# Side-chain changes in a minibinder against a Phycicoccus acetyltransferase

The target was a putative acetyltransferase from Phycicoccus. Its starting site centred on a helix that lay against the β-strands of a 75-residue minibinder. All structures and binding effects described here were computed, not measured.

Target sequence: MSAVTVREVTSADIDALVEFDATLFADDAWPATTWWAELAERPRREYLVLEQDGALLAYGGVDHGGESADIMTVAVVREAQGRGHGAAMLDALEEAAGRRGATGALLEVRADNAPALALYERAGWRQLHVRRRYYQPGDVDALILGKTLLTGPAERGTTEAFGNNAGGGEGE

Starting binder: MKYKVKIKGKFDKKEAEEIKKEVLETIEELKEELGEDELPLYEDDDAIGFGYESEDTLIVLILDKNGNVVKYALI

Modelled complex:
Amino acid sequence: MSAVTVREVTSADIDALVEFDATLFADDAWPATTWWAELAERPRREYLVLEQDGALLAYGGVDHGGESADIMTVAVVREAQGRGHGAAMLDALEEAAGRRGATGALLEVRADNAPALALYERAGWRQLHVRRRYYQPGDVDALILGKTLLTGPAERGTTEAFGNNAGGGEGE
Amino acid sequence: MKYKVKIKGKFDKKEAEEIKKEVLETIEELKEELGEDELPLYEDDDAIGFGYESEDTLIVLILDKNGNVVKYALI
């Protein structure tokens, strides 16, 4: 074995995710009740893990809102950081959104989260808006970032073909 | 009564009572099916909850600290 794979989060992952989230996000960490609430929103909310040899490397989630998807979280387990797994996790979430028919994606990120901002910038995300004093406590600004999702032949020619635009993109 | 749930707030009173009744009945049926006297609860600073998932079943009930229903699922 050794290949890094992507799979869906299940309730069996919750205890591990709570533990990892607590070490990564401190005050912003999601407790078990939040993870259960997110799993109750499937299939609209989709959570993925990046895994190797049964070890979780990264996890993240997307809310499938039709034409535009929202990236809910992206996290890399501490011991796996600095090895490109954040970019791989983000790419998997973008692909999932594209498979559901999204033509764009949005996310909200704390303005003081420099590592996340660097990741998103390198991945081609652009700042669209600022919500001032959005995060509490501390009155930290939220940056709203966006990306146009590519569904062109280049993406399809290098991987298994993904089928139809199954999402409900209404063009709002 | 171990799973007594008070519902306030976000749902009108009738909806809240129906949700509580349905979830509690489902939890009791599950306890009997599994042969368990108790099922695990999740308690956090802001919430208490119940979650269960099998191949064809998803049961979720999340309450805030005041006992209001925040989220539920029965699938």
């Amino acid at each position: 074995m050794s290949a890094v794979t992507v799979r869906e989060v299940t309730s069996a992952d919750i205890d591990a995710l709570v533990e990892f989230d607590a070490t990564l996000f401190a005050d912003d960490a999601w407790p078990a009740t939040t993870w259960w609430a997110e799993l109750a929103e499937r299939p609209r909310r989709e959570y993925l893990v990046l895994e190797q040899d049964g070890a979780l490397l990264a996890y993240g989630g997307v809310d499938h809102g039709g034409e535009s998807a929202d990236i809910m979280t992206v996290a890399v387990v501490r011991e796996a950081q600095g090895r490109g797994h954040g970019a791989a996790m983000l790419d998997a979430l973008e692909e999932a959104a594209g498979r559901r028919g999204a033509t764009g994606a949005l996310l909200e990120v704390r303005a003081d989260n420099a590592p996340a901002l660097a990741l998103y910038e390198r991945a081609g995300w652009r700042q669209l808006h600022v919500r001032r004093r959005y995060y509490q406590p501390g009155d930290v600004d939220a940056l709203i970032l966006g990306k146009t999702l590519l569904t062109g032949p280049a993406e399809r020619g290098t991987t298994e073909a993904f089928g139809n635009n199954a999402g409900g993109g209404e063009g709002e | 009564m171990k799973y007594k749930v008070k519902i306030k707030g976000k749902f009108d009173k009738k909806e809240a009572e129906e949700i509580k009744k349905e979830v509690l009945e489902t939890i009791e049926e599950l306890k009997e099916e599994l042969g368990e006297d108790e099922l695990p609860l999740y308690e956090d600073d802001d919430a208490i909850g119940f979650g269960y998932e099998s191949e064809d079943t998803l049961i979720v009930l999340i309450l805030d600290k005041n006992g209001n229903v925040v989220k539920y699922a029965l699938i």

The starting binder was the first working design, and each mutant was made from and compared with the working design of the time. Residues belong to the binder unless marked as the target's.

## 1. L58->S

L58, in strand 3, packed against target W36. The change to serine was predicted to be a large setback and was dropped. No reliable binding mode emerged, possibly because a small polar side chain could not replace leucine's nonpolar cover for the tryptophan.

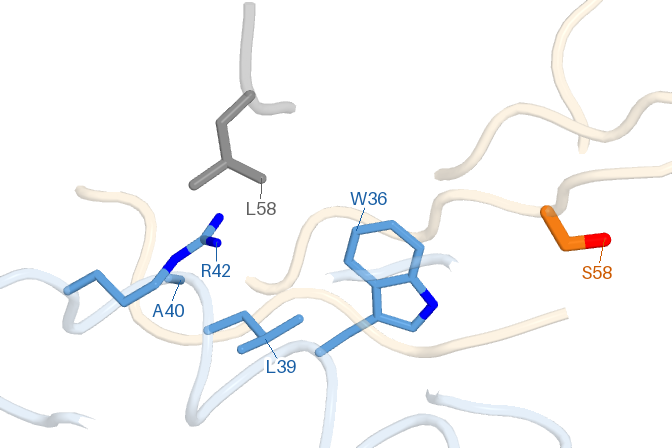
L58->S near target W36, L39, A40 and R42, with the mutant overlaid on the earlier pose (old side chain gray, new orange, target blue). These views use one predicted model apiece and draw its polar contacts as dashes; only those that persist from model to model count as bonds in the text.

## 2. A47->Q

A47, in strand 2, rested on target T33. Swapping in glutamine gave a weaker predicted binder, so alanine stayed. Q47 packed on and hydrogen-bonded to target T33, and A73 reached target A40, but the pose shifted. The longer side chain may have been too bulky here.

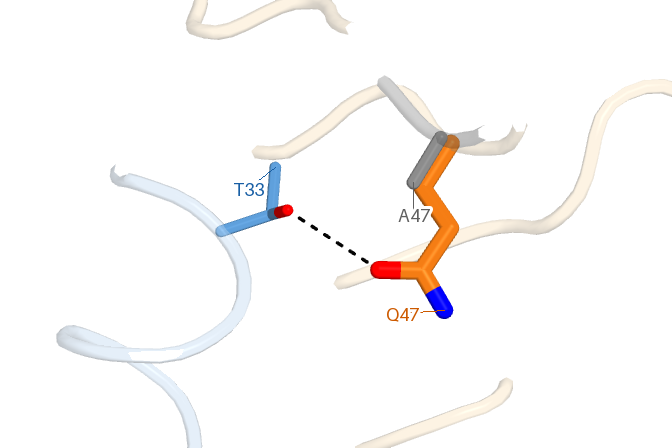
A47->Q beside target T33.

## 3. K20->E and I62->L

K20, in helix 1, had no lasting target contact, whereas I62, in strand 3, packed on target T33. The computed verdict was sharply reduced binding, and the pair was discarded. The mutant could not be placed confidently. Either the charge reversal or the loss of a β-branched strand residue could have been responsible.

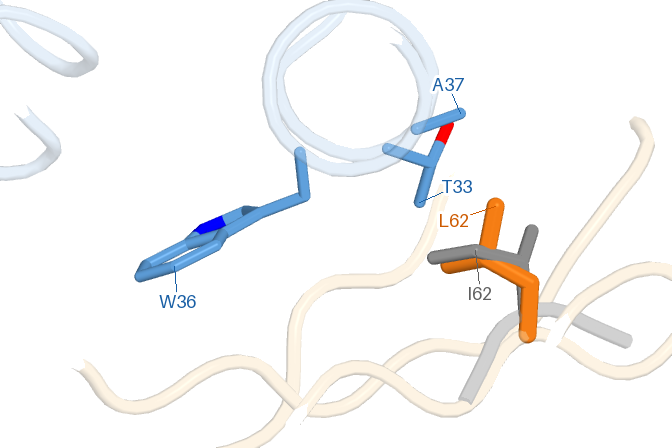
I62->L near target T33, W36 and A37.

## 4. G51->L

G51, in strand 2, grazed target W36. Leucine was likely a major setback for predicted binding and was not kept. No dependable pose was found, suggesting that glycine had left room needed by the tryptophan or neighbouring binder residues.

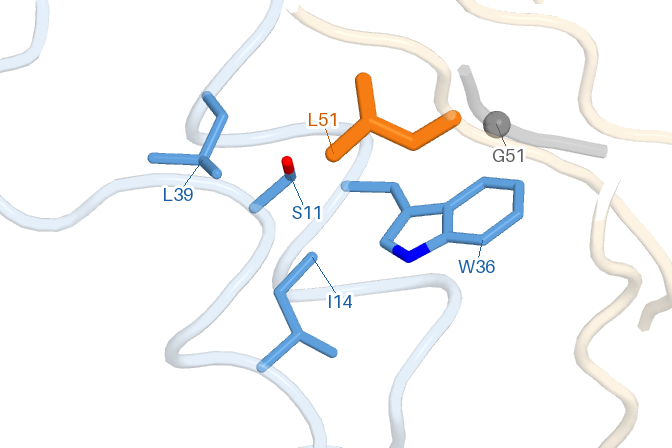
G51->L near target S11, I14, W36 and L39.

## 5. E53->M and K71->L

E53, in strand 2, hydrogen-bonded to target S11, packed on target S11 and W36, and formed a salt bridge with target R42. K71, in strand 4, lay against target A37 and E41, forming a salt bridge with the latter. Swapping in methionine and leucine left a much weaker predicted binder, which was set aside. Its placement was uncertain. Neither new side chain could form a salt bridge, a plausible cause, although the changes were not tested separately.

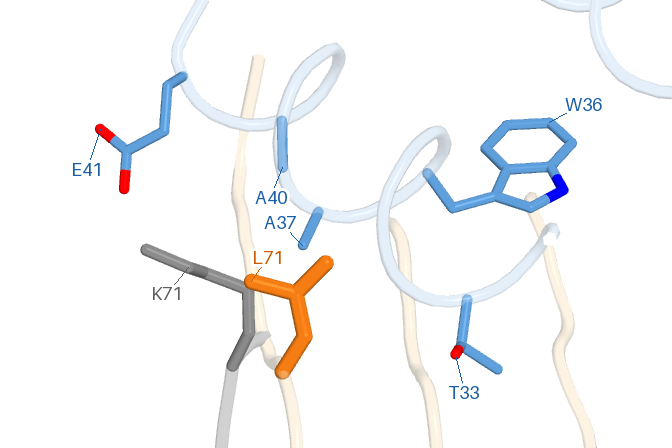
K71->L near target T33, W36, A37, A40 and E41, with the mutant overlaid on the earlier pose.

## 6. D44->A and G49->Y

D44, in strand 1, packed on target P31 and hydrogen-bonded to target T33, which G49 in strand 2 only brushed. The modelled verdict was reduced binding, and neither change was retained. A44 lost the hydrogen bond, while Y49 packed on target A32, T33 and W36. The pose shifted, I62 reached target A37, and Y42 lost its hold on target A32 and W36. The new ring may have displaced Y42, but the lost hydrogen bond could also have mattered.

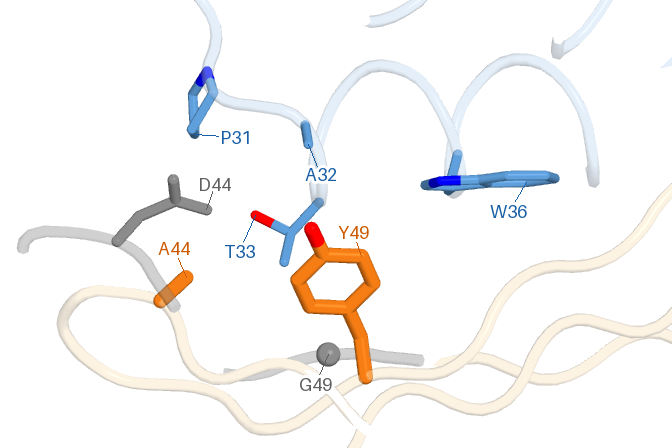
G49->Y and D44->A near target P31, A32, T33 and W36.

## 7. K2->R and V70->I

Neither K2, in the N-terminal loop, nor V70, in strand 4, touched the target consistently. The pair was predicted to be an improvement and entered the working design. In a shifted pose, R2 formed a salt bridge with target D21, hydrogen-bonded to target T73 and packed on target F25, W30 and T73. M1 met target F25, and Y3 packed on target D70 and made a backbone hydrogen bond with target M72. I70 remained out of contact. The newly engaged N-terminus probably helped, though neither change was isolated.

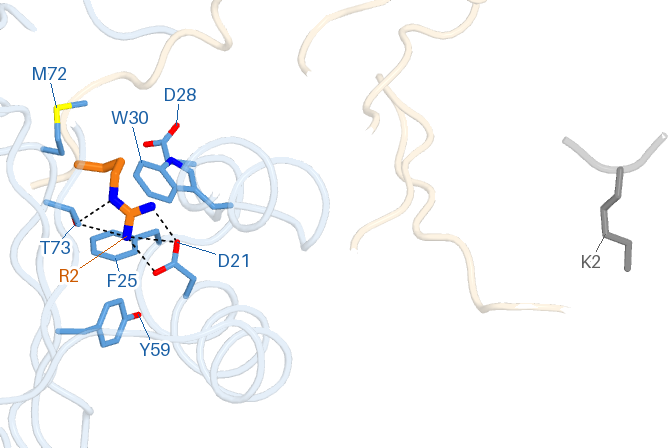
K2->R near target D21, F25, D28, W30, Y59, M72 and T73, with the old binder overlaid on the new pose.

## 8. R2->Y

R2 sat among target D21, F25, W30 and T73. Swapping in tyrosine left a roughly equal predicted binder, and arginine was retained. Y2 made no lasting contact, the pose shifted, Y3 lost target D70 and M72 contacts, and V5 left target W30. These losses did not explain the even outcome, which cautioned against treating arginine as essential.

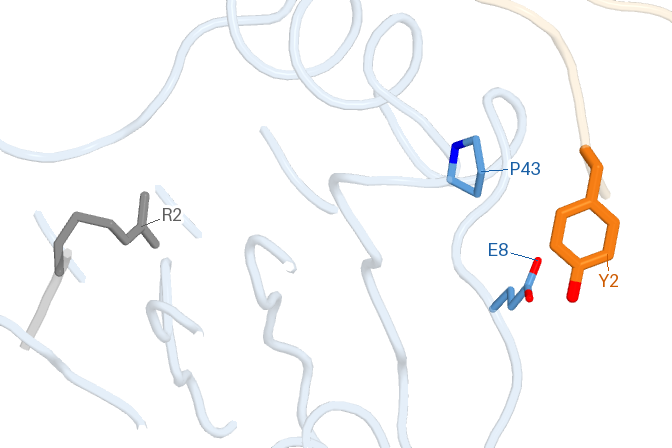
R2->Y with target E8 and P43, the old binder overlaid on the new pose.

## 9. A47->G

A47 now touched target T33 only lightly. The computed verdict on glycine was reduced binding, so it was not adopted. G47 had no stable contact, and Y3 no longer packed on target D70. Removing the methyl group may have cost a small contact or loosened the strand.

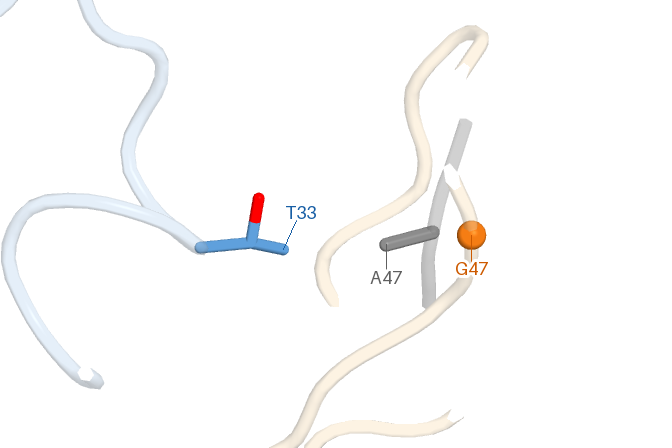
A47->G beside target T33.

## 10. Y3->K

Y3, in the N-terminal loop, packed on target D70, I71, M72, L107 and E108 and shared a backbone hydrogen bond with target M72. Lysine was likely an improvement in predicted binding and was carried forward. K3 kept that bond, packed on target M72 and E108, and added a salt bridge with target D70. M1 traded target F25 for target T73, E108 and Y120. A positive charge probably suited this acidic patch better than a ring.

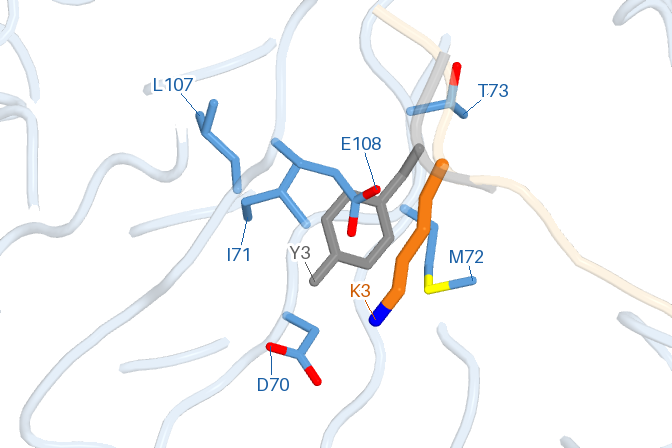
Y3->K near target D70, I71, M72, T73, L107 and E108.

## 11. A47->S

A47 packed on target T33 in this working design. Swapping in serine left predicted binding about as strong, and alanine stayed. S47 exchanged the packing for a hydrogen bond to the same threonine. Together with the glutamine and glycine mutants, this suggested that the position needed a side chain, but a small one.

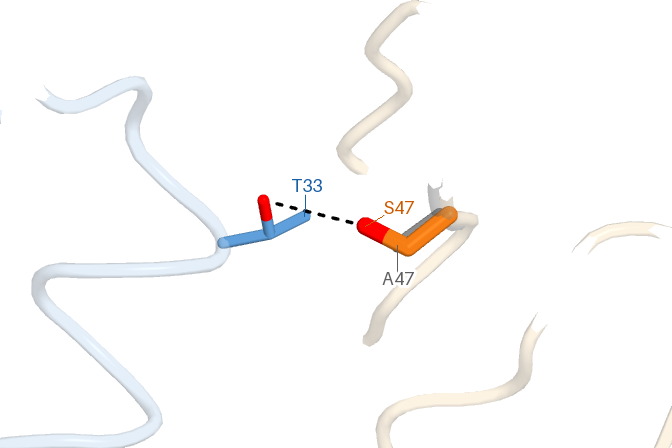
A47->S beside target T33.

## 12. I7->L

I7, a loop residue, packed against target T33, T34 and A37. The modelled verdict on leucine was improved binding, and it joined the working design. L7 only skimmed the same residues, so the contacts did not account for the gain.

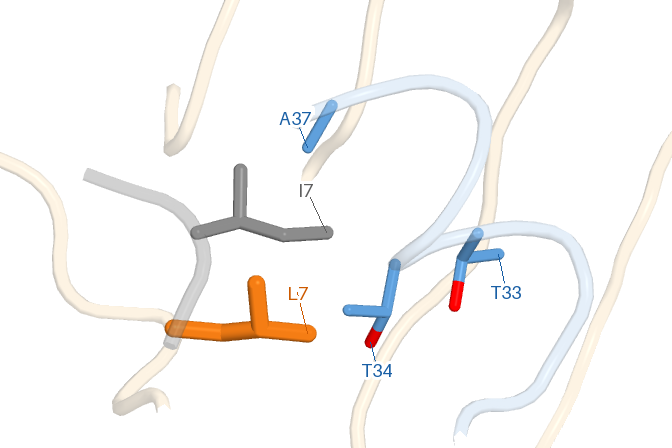
I7->L near target T33, T34 and A37.

## 13. D44->N and L58->V

D44 still packed on target P31 and hydrogen-bonded to target T33, while L58 lightly touched target W36, L39, A40 and R42. The pair was predicted to be a large setback and was dropped. N44 preserved the aspartate's contacts, whereas V58 only grazed target R42. Shortening residue 58 was a plausible cause, as with serine, but loss of the charge at 44 could not be excluded.

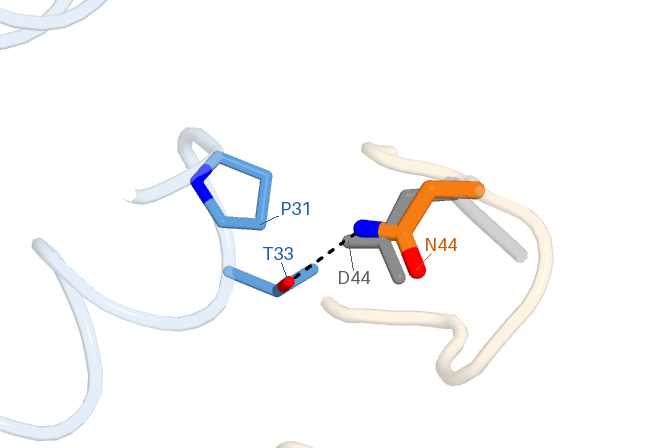
D44->N near target P31 and T33.

## 14. V69->A

V69, in a loop, made no sustained target contact. Swapping in alanine gave a weaker predicted binder, so valine remained. A69 was also out of contact, leaving an effect on the binder's own packing as one possible explanation.

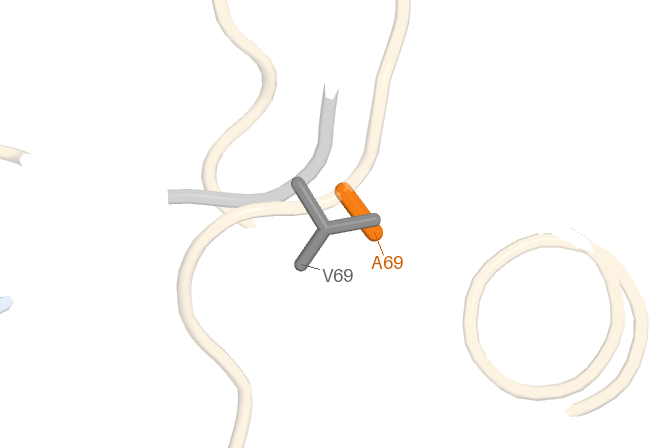
V69->A, with no target residue close enough to be drawn.

## 15. Y72->V

Y72, in strand 4, just reached target A40. The computed verdict on valine was greatly reduced binding, and tyrosine was kept. V72 had no lasting contact, and K4 lost its hydrogen bond to the backbone of target Y134. The ring may have supported the fold that positioned the N-terminus.

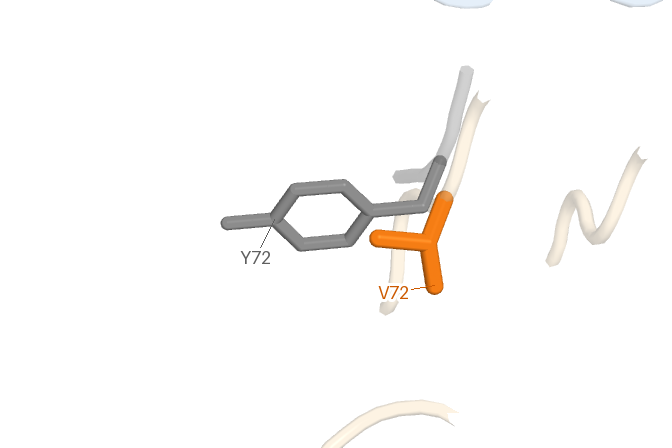
Y72->V, with no target residue close enough to be drawn.

## Final design and the target's preferences

The best design was mutant 12, carrying K2->R, Y3->K, I7->L and V70->I. It was predicted to bind far better than the starting binder, with a confidently modelled interface.

Final binder: MRKKVKLKGKFDKKEAEEIKKEVLETIEELKEELGEDELPLYEDDDAIGFGYESEDTLIVLILDKNGNVIKYALI

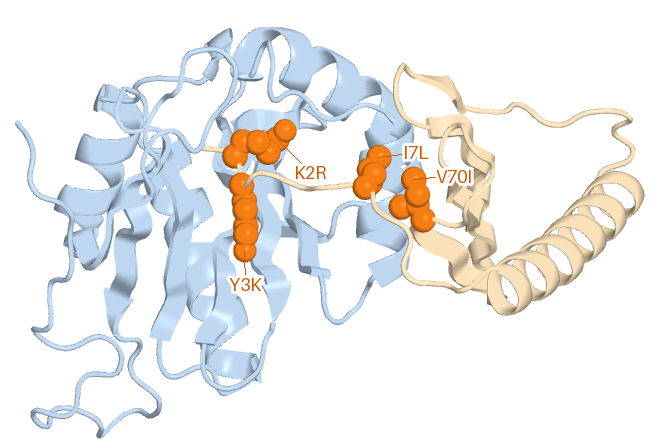
The final complex, with the target pale blue, the binder pale orange and side chains differing from the start as orange spheres.

The predictions favored a binder that held two regions. Along the target helix, Y42 and V60 covered target W36, A47 and I62 met target T33, and V60 and A73 met target A40. Around this packing, D44 hydrogen-bonded to target T33, while acidic E53 and basic K71 paired with target R42 and E41. Position 47 preferred alanine or serine, 51 glycine and 58 leucine.

In the second region, M1 packed among target I71 to V74, L107, V109 and Y120, and backbone hydrogen bonds tied the N-terminus to target M72 and V74. Lysine was favored at position 3, facing target D70. R2 paired with target D21, although tyrosine was tolerated, and K4 and V5 reached target Y134 and W30. Leucine was favored over isoleucine at 7.

The predictions argued against bulk at 47 or 51, glycine at 47, making both 53 and 71 nonpolar, and shrinking L58, V69 or Y72, even where direct target contact was slight or absent.